A lone tryptophan on a beta strand stands out in this site on a HIT family protein from Mycoplasmatota. The rest of the site includes neighboring strand residues, loops and a lysine-rich helix. Our binder is a 119-residue nanobody. All structures and binding effects here come from computation, not experiment.

Target: MKKKNNDSIFSKIIRREVPSRIAYEDKNVIVIWDIDQTHKDHLLSIWKEEYVNLFDLPAHKIKKYFKITAKFAKKFIKNNGYKAFKILMNNGVEANQVVMHCHIHIFPF

Starting nanobody: QVQLQESGGGLVQAGGSLRLSCAASGTISNVYSTGWYRQAPGKQREWVAGIDDDGDTNYADFVKGRFTISRDNAKNTVFLQMNSLKPEDTAVYYCNRMEFTSGGGDEPWGKGTQVTVSS

Structure prediction before any mutation:
């Protein structure tokens, strides 16, 4: 039996095995609305390849990941009448990383 | 309001080529990235290719090397040149913006254009 290549919920979302609300997608990144919308339009920018966090992600991919995330966030803010945004990435359990798959939180203001 | 309309689909033999067009009413391509998506029977819609507002392109791994996305210099039409088509490329193809708006990306999808690749 083939073991699934979906150790994280984000991998399942990328493969469309679990539904999500998709805000953006390209070869490297998928951006979705977080299921908990306590902060309105809280988004997750998810790196599609299975890397755990910035300790794991190679430098050239970090550069690409941040460029894509920042470009998307700026457009989302501008196009939806927001004035500002915060981005946050938790790297490690001690920093409250729960899903062990690279993702950057986007909080519009 | 900007609308996108897909065209150029059809029936083609395996190994053949098709060119899909995505015509926009207005200048939406100046603000948003445009993507091609496809949905085969019984499967979820999946991203195929994208072109951003800077003209940079990217492709899903399954189509790399066979498809080319491009944009008219007037910025109102995006194309998908599809070469070396395979039966598994059979699907309805949709174009849409790649950056969806507040409220869960409520931009309507068009009717798409059917691509059927026979062996």
């Amino acid at each position: 039996m083939k073991k699934k290549n979906n150790d994280s919920i984000f991998s399942k979302i990328i493969r469309r095995e679990v539904p999500s609300r998709i805000a953006y997608e390209d070869k490297n990144v998928i951006v979705i609305w977080d299921i908990d919308q306590t902060h309105k339009d809280h988004l997750l920018s998810i790196w599609k390849e299975e890397y755990v966090n910035l300790f794991d992600l190679p430098a050239h991919k970090i550069k690409k990941y941040f460029k894509i995330t920042a470009k998307f966030a700026k457009k989302f803010i501008k196009n939806n009448g927001y004035k500002a945004f915060k981005i946050l990435m938790n790297n490690g359990v001690e920093a409250n990383q729960v899903v062990m798959h690279c993702h950057i939180h986007i909080f519009p203001f | 309001q900007v609308q996108l309309q897909e065209s150029g689909g059809g029936l083609v033999q395996a190994g053949g080529s098709l060119r899909l067009s995505c015509a926009a009413s207005g200048t939406i391509s100046n603000v948003y990235s445009t993507g091609w998506y496809r949905q085969a029977p019984g499967k979820q819609r999946e991203w195929v290719a994208g072109i951003d507002d800077d003209g940079d392109t990217n492709y899903a791994d399954f189509v790399k090397g066979r498809f080319t996305i491009s944009r008219d210099n007037a910025k109102n039409t995006v194309f998908l040149q599809m070469n070396s088509l395979k039966p598994e490329d059979t699907a309805v193809y949709y174009c849409n913006r790649m950056e969806f708006t507040s409220g869960g990306g409520d931009e309507p999808w068009g009717k798409g254009t059917q691509v059927t690749v026979s062996s």

Residues are numbered sequentially along each chain, not by an antibody scheme. Each design mutates the baseline, meaning the best nanobody so far.

Problem: Binder Gly103, in CDR3, grazes target Arg21 and Trp33. Is G103E a good or bad idea for binding?

Solution: Bad; predicted binding drops sharply. No convincing complex forms, perhaps because the loop needs glycine's small size or flexibility.

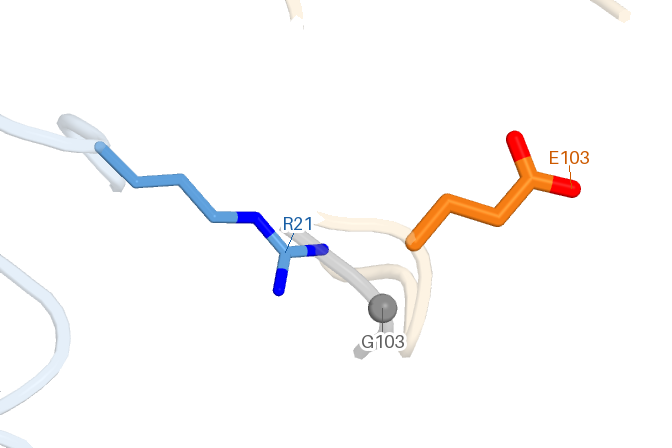
G103E near target Arg21, with old side chains gray, new ones orange and target residues blue. These views use one predicted model apiece and draw its polar contacts as dashes; the description keeps to bonds found in a majority of the models.

Problem: In CDR2, Asp53 forms salt bridges with target Lys71 and Lys75, while CDR3's Gly104 and Gly105 brush target Trp33. Would you expect D53Y/G104L/G105L to loosen the hold?

Solution: Yes, the modelled hold loosens greatly. Both leucine backbones hydrogen-bond to target Arg21, but Tyr53 merely rests against Lys75. Lost charge pairing may outweigh the gains.

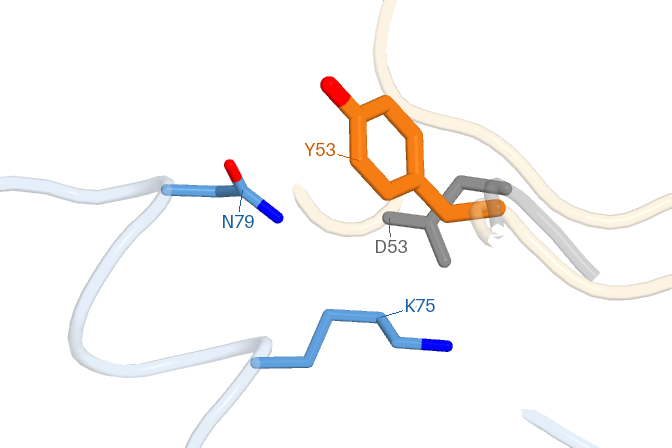
D53Y with target Lys75 and Asn79.

Problem: CDR1's Ser33 skims target Lys75, CDR2's Asn58 hydrogen-bonds to target Lys27's backbone, and CDR3's Ser102 bonds to target Asp41 and Asn80. What's the binding outcome of S33R/N58D/S102M?

Solution: A predicted reduction. Arg33 and Met102 find new packing, but the Asp41 bond disappears and Asp58 sits near target Asp26, where like charges probably repel.

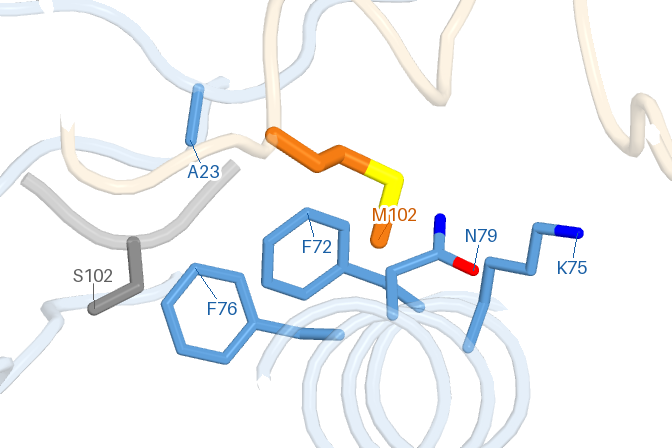
S102M with target Phe72, Lys75 and Phe76.

Problem: CDR3's Asp106 has no lasting target contact. Is D106L an improvement or a regression?

Solution: A predicted improvement, and the new baseline. Leu106 lies against target Ile22, and their backbones hydrogen-bond. A greasy neighbor likely suits isoleucine better than a charge does, even though binder Glu99 loses its salt bridge to target Lys75.

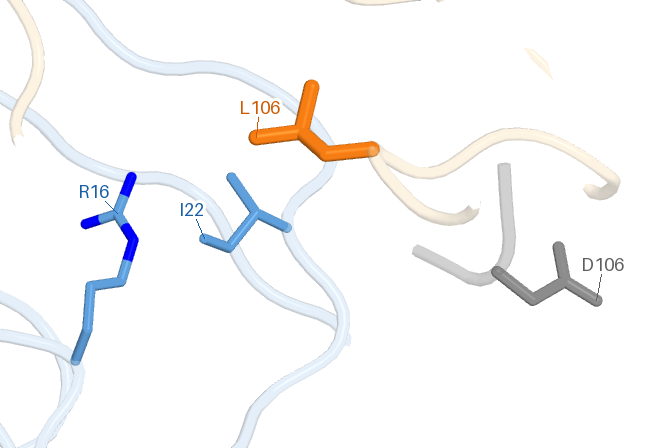
D106L with target Arg16 and Ile22.

Problem: CDR1's Asn30 and CDR3's Glu99 and Gly103 lightly touch target Asn79, Ala23 and Arg21, respectively. Which way does N30Y/E99M/G103Q move binding?

Solution: Downward, in the prediction. Tyr30 leans on Asn79, while the other new residues stay at the fringe. The contacts don't explain the decline.

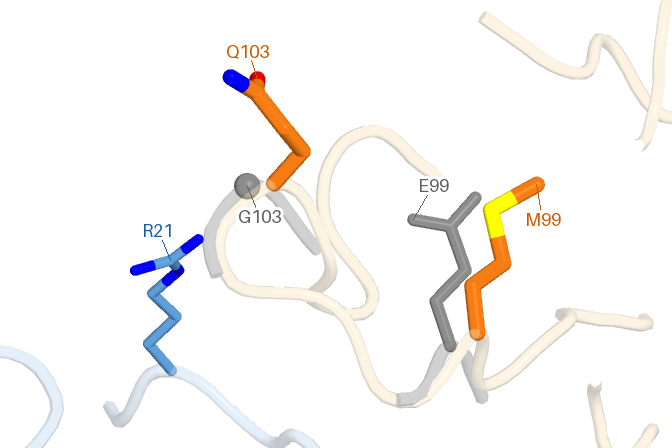
E99M/G103Q near target Arg21.

Problem: Binder Ser33 grazes target Tyr24, Gly105 skims target Ile22 and Trp33, and Leu106 holds Ile22. Could S33D/G105L/L106F boost binding?

Solution: No, it likely cuts binding severely. The model finds no reliable fit. Crowding near Ile22 is plausible, but no mutation can be singled out.

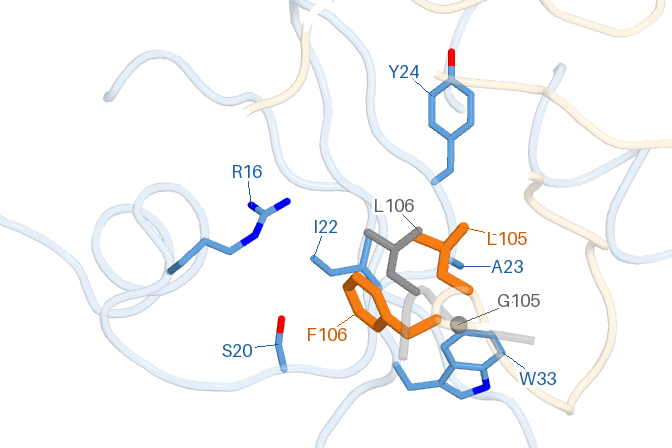
G105L/L106F with target Ile22, Tyr24 and Trp33.

Problem: CDR3's Thr101 only brushes target Trp33, Phe76 and Asn80. T101D: good idea or bad?

Solution: Bad; computed binding drops. The nanobody shifts, and its Phe100 leaves target Phe72 and Lys75. Asp101 finds no charged partner, so it may pay for shedding water without any return.

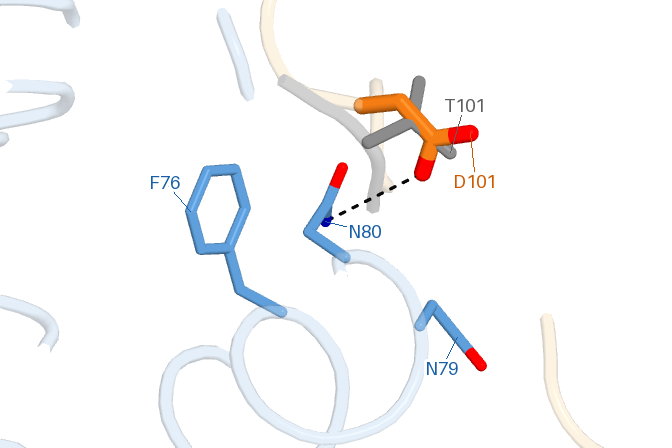
T101D with target Phe76, Asn79 and Asn80.

Problem: Binder Ser33 and Thr101 make only glancing contacts, while CDR3's Met98 sits against target Tyr24 and Glu25. Would S33G/M98Y/T101N loosen the hold?

Solution: No, the predicted hold tightens, and this becomes the baseline. Tyr98 packs against Tyr24 and hydrogen-bonds to Glu25's backbone, Asn101 bonds to target Asn79, and Gly33 makes no steady contact. Pairing aromatic rings may help, though the mutations share the credit.

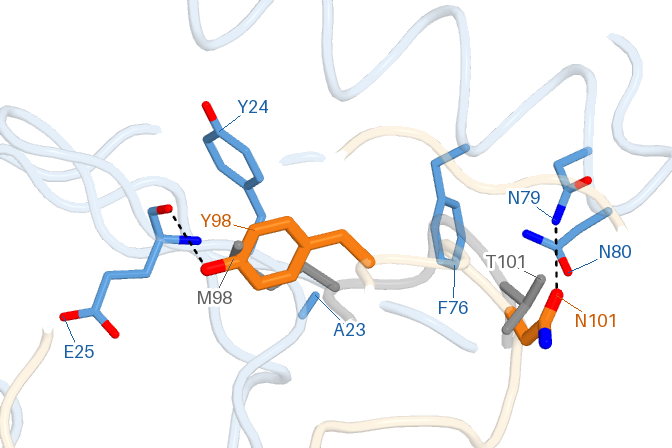
M98Y/T101N with target Tyr24, Glu25 and Asn79.

Problem: Binder Asp53 pairs with target Lys75. What's the binding outcome of D53S?

Solution: A large predicted reduction. Ser53 has no stable partner, and CDR3 loses bonds to target Asn79. The salt bridge appears to be an anchor.

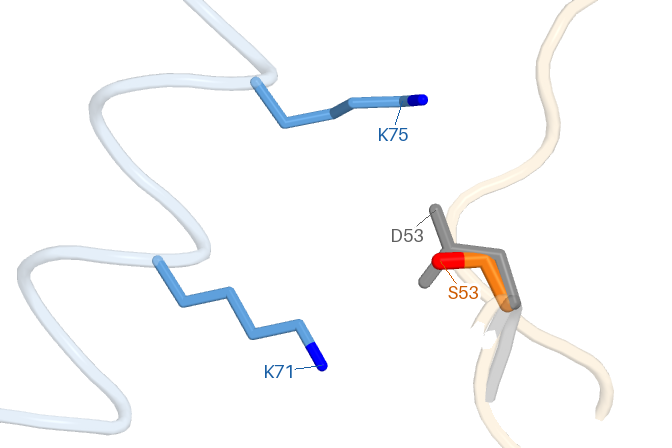
D53S with target Lys71 and Lys75.

Problem: Binder Tyr98 engages target Tyr24 and Glu25, Ser102 bonds to target Asp41 and Asn80, and Leu106 meets target Ile22. Is Y98D/S102F/L106I an improvement or a regression?

Solution: A major predicted regression, with no credible docking. One suspect is Asp98, which would bring negative charge toward Glu25.

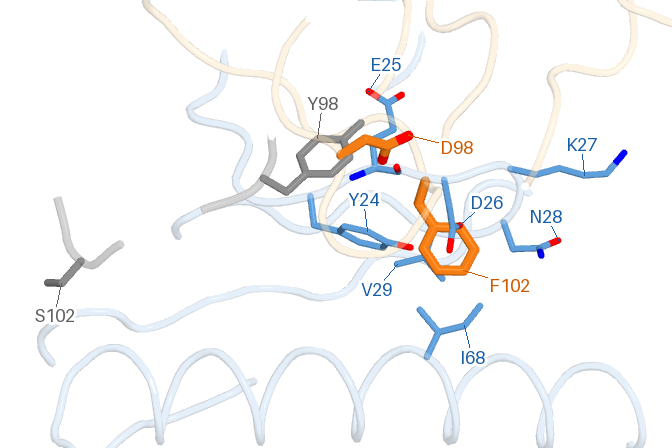
Y98D/S102F with target Tyr24, Glu25 and Asp26.

Problem: CDR1's Tyr32 rests on target Lys75 and bonds to target Asn79. Binder Asp53 also holds Lys75, and Tyr98 meets target Tyr24. Which way does Y32H/D53G/Y98I move binding?

Solution: Steeply downward, as modelled. The nanobody shifts, His32 disengages and Gly53 only skims Lys75. Ile98 makes a backbone bond to target Glu25, apparently too little compensation.

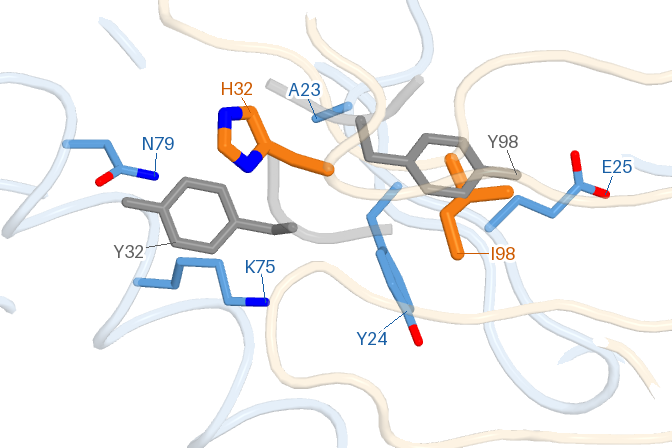
Y32H/Y98I with target Tyr24, Glu25, Lys75 and Asn79.

Problem: Binder Ser102 hydrogen-bonds to target Asp41 and Asn80. Could S102Y boost binding?

Solution: No, predicted binding falls a long way. Tyr102 reaches target Trp33 and Gln37 but gives up serine's bonds, and binder Phe100 leaves target Tyr24. A bulky residue here seems to unseat the loop.

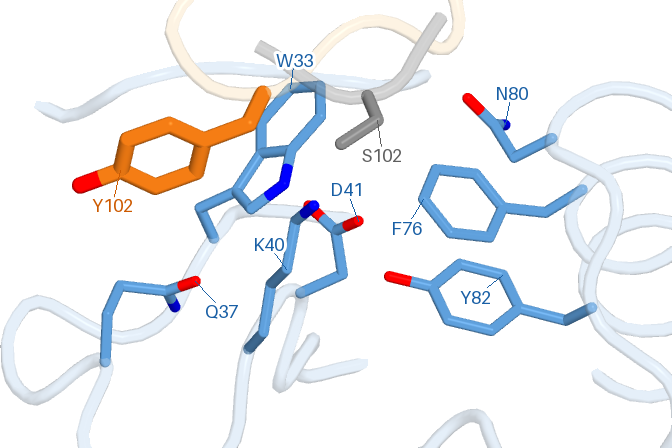
S102Y with target Trp33, Gln37, Asp41 and Asn80.

Problem: Binder Asn58 contacts target Asp26 and Lys27, Phe100 nestles among target Tyr24, Phe72, Lys75 and Phe76, and Leu106 covers target Ile22. Is N58S/F100Y/L106D a good idea?

Solution: No; expected binding plunges, and no dependable complex emerges. Asp106 undoes an earlier gain, and Tyr100's hydroxyl may suit the aromatic cluster poorly.

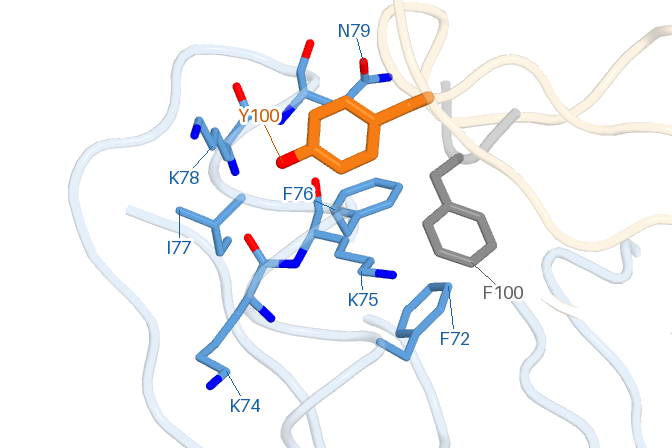
F100Y with target Phe72, Lys75 and Phe76.

Problem: Binder Ser102 bonds to target Asp41 and Asn80, Gly103 grazes target Arg21, and Leu106 touches target Ile22. Would S102L/G103E/L106G loosen the hold?

Solution: Yes, drastically in the model. The nanobody moves, and Leu102's backbone bonds to Arg21, but Glu103 finds no partner. Losing the Asp41 and Ile22 contacts probably contributes.

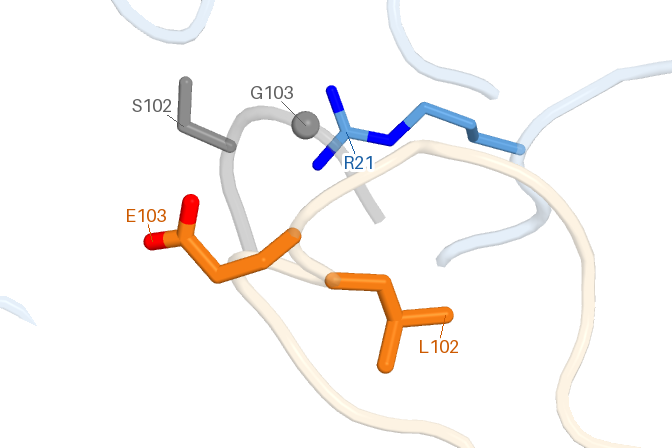
S102L/G103E near target Arg21.

Problem: Binder Tyr98 lies against target Tyr24 and bonds to target Glu25's backbone. What's the binding outcome of Y98Q?

Solution: A large predicted reduction. Gln98 keeps both interactions, yet binder Tyr37 loses its bond to Glu25, and CDR3 loses backbone bonds to target Asn79. The rigid ring may help position its neighbors.

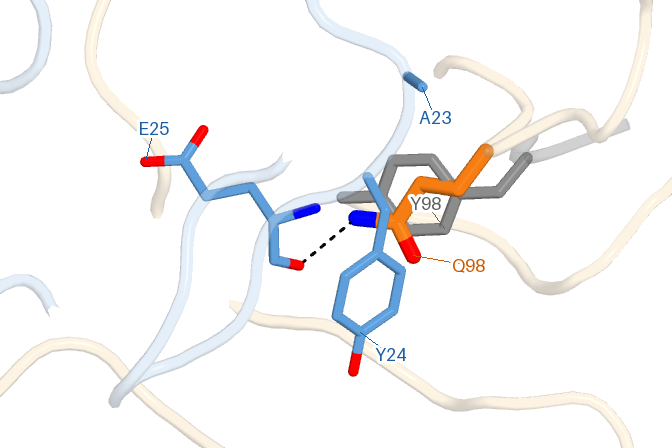
Y98Q with target Ala23, Tyr24 and Glu25.

Problem: Binder Tyr32 contacts target Lys75 and Asn79, Tyr98 meets target Tyr24, and Ser102 bonds to target Asp41. Is Y32V/Y98H/S102Y an improvement or a regression?

Solution: A severe predicted regression, with no trustworthy fit. S102Y is already costly alone, so this says little about the other mutations.

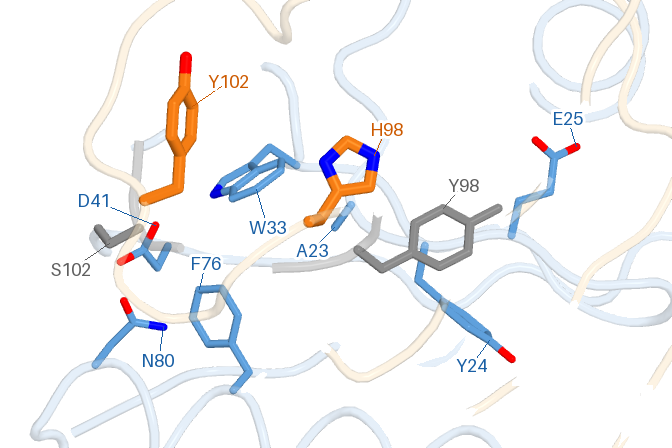
Y98H/S102Y with target Tyr24, Glu25, Trp33 and Asp41.

Problem: CDR2's Tyr59 brushes target Lys27, while binder Tyr98 and Asn101 bond to target Glu25 and Asn79, respectively. Which way does Y59F/Y98E/N101Q move binding?

Solution: Far downward, by prediction. No convincing complex appears. Trading the ring at 98 for an acid near Glu25 is a plausible cause.

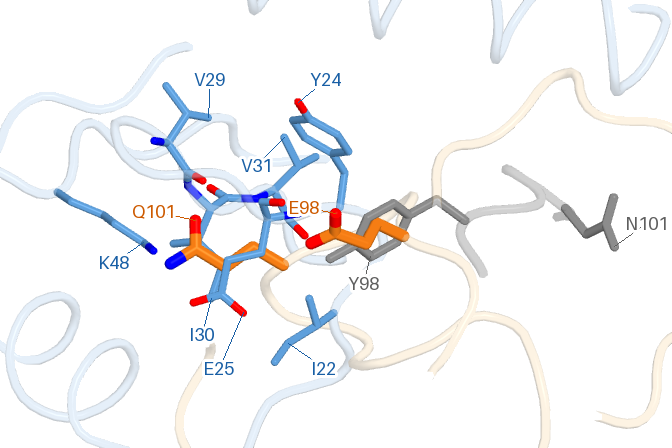
Y98E/N101Q with target Tyr24 and Glu25.

Problem: Binder Asn101 hydrogen-bonds to target Asn79. Could N101A boost binding?

Solution: No, predicted binding stays about level, and the baseline keeps Asn101. Ala101 only skims the target, so the bond seems dispensable. That suggests the earlier triple mutation owes its gain more to M98Y or S33G.

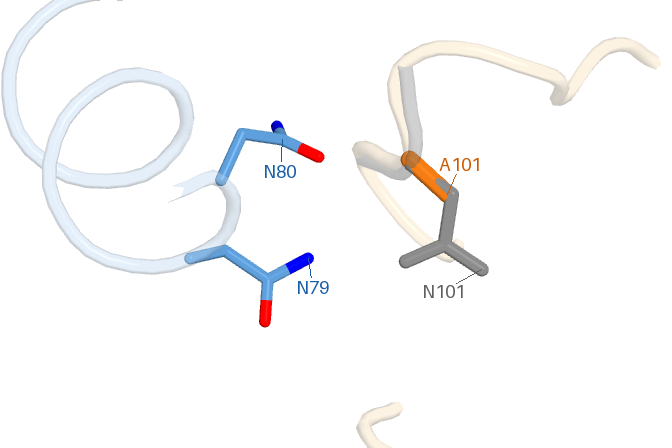
N101A with target Asn79 and Asn80.

Problem: Binder Tyr32 packs against target Lys75 and bonds to target Asn79. Y32R: good idea or bad?

Solution: Bad; computed binding drops sharply, with no reliable docking. Arginine removes the ring and would put positive charge beside a lysine, likely a poor match.

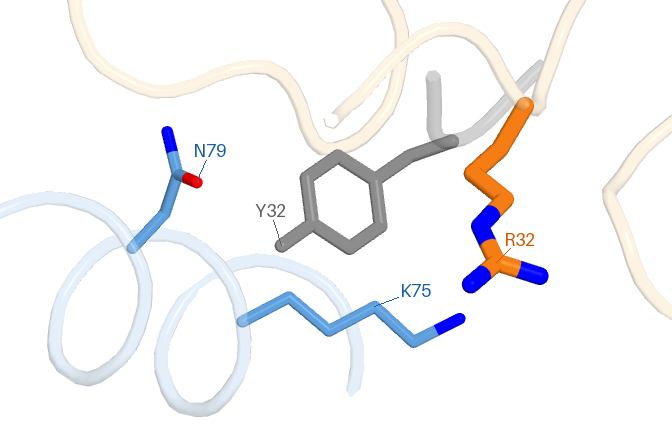
Y32R with target Lys75 and Asn79.

The best design overall carries S33G/M98Y/T101N/D106L and is predicted to bind far better than the starting nanobody.

Final nanobody: QVQLQESGGGLVQAGGSLRLSCAASGTISNVYGTGWYRQAPGKQREWVAGIDDDGDTNYADFVKGRFTISRDNAKNTVFLQMNSLKPEDTAVYYCNRYEFNSGGGLEPWGKGTQVTVSS

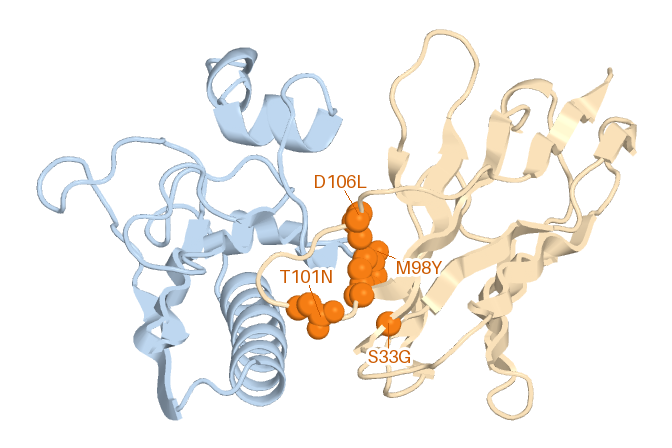
The final complex, with the target pale blue, the binder pale orange and side chains that differ from the start as orange spheres.

Along the target's strand and adjoining loop, the predictions favor tyrosine at binder position 98, against Tyr24 and Glu25, and leucine at 106, against Ile22. On the target's helix, they favor aspartate at binder position 53 for Lys75 and tyrosine at 32 for Lys75 and Asn79. Binder position 102 does best with a small, polar serine that reaches target Asp41, while 101 accepts neutral asparagine or alanine.

Other contacts are never tested alone. Binder Phe100 fills the target's aromatic cluster, Asp52 and Asp54 pair with target Lys71, and the framework's Trp47 and Asp61 meet target Lys27.

The predictions argue against bulk at binder position 102, replacing Gly103, an acid at 101 and arginine at 32. More tentatively, they discourage acids facing target Glu25 and Asp26.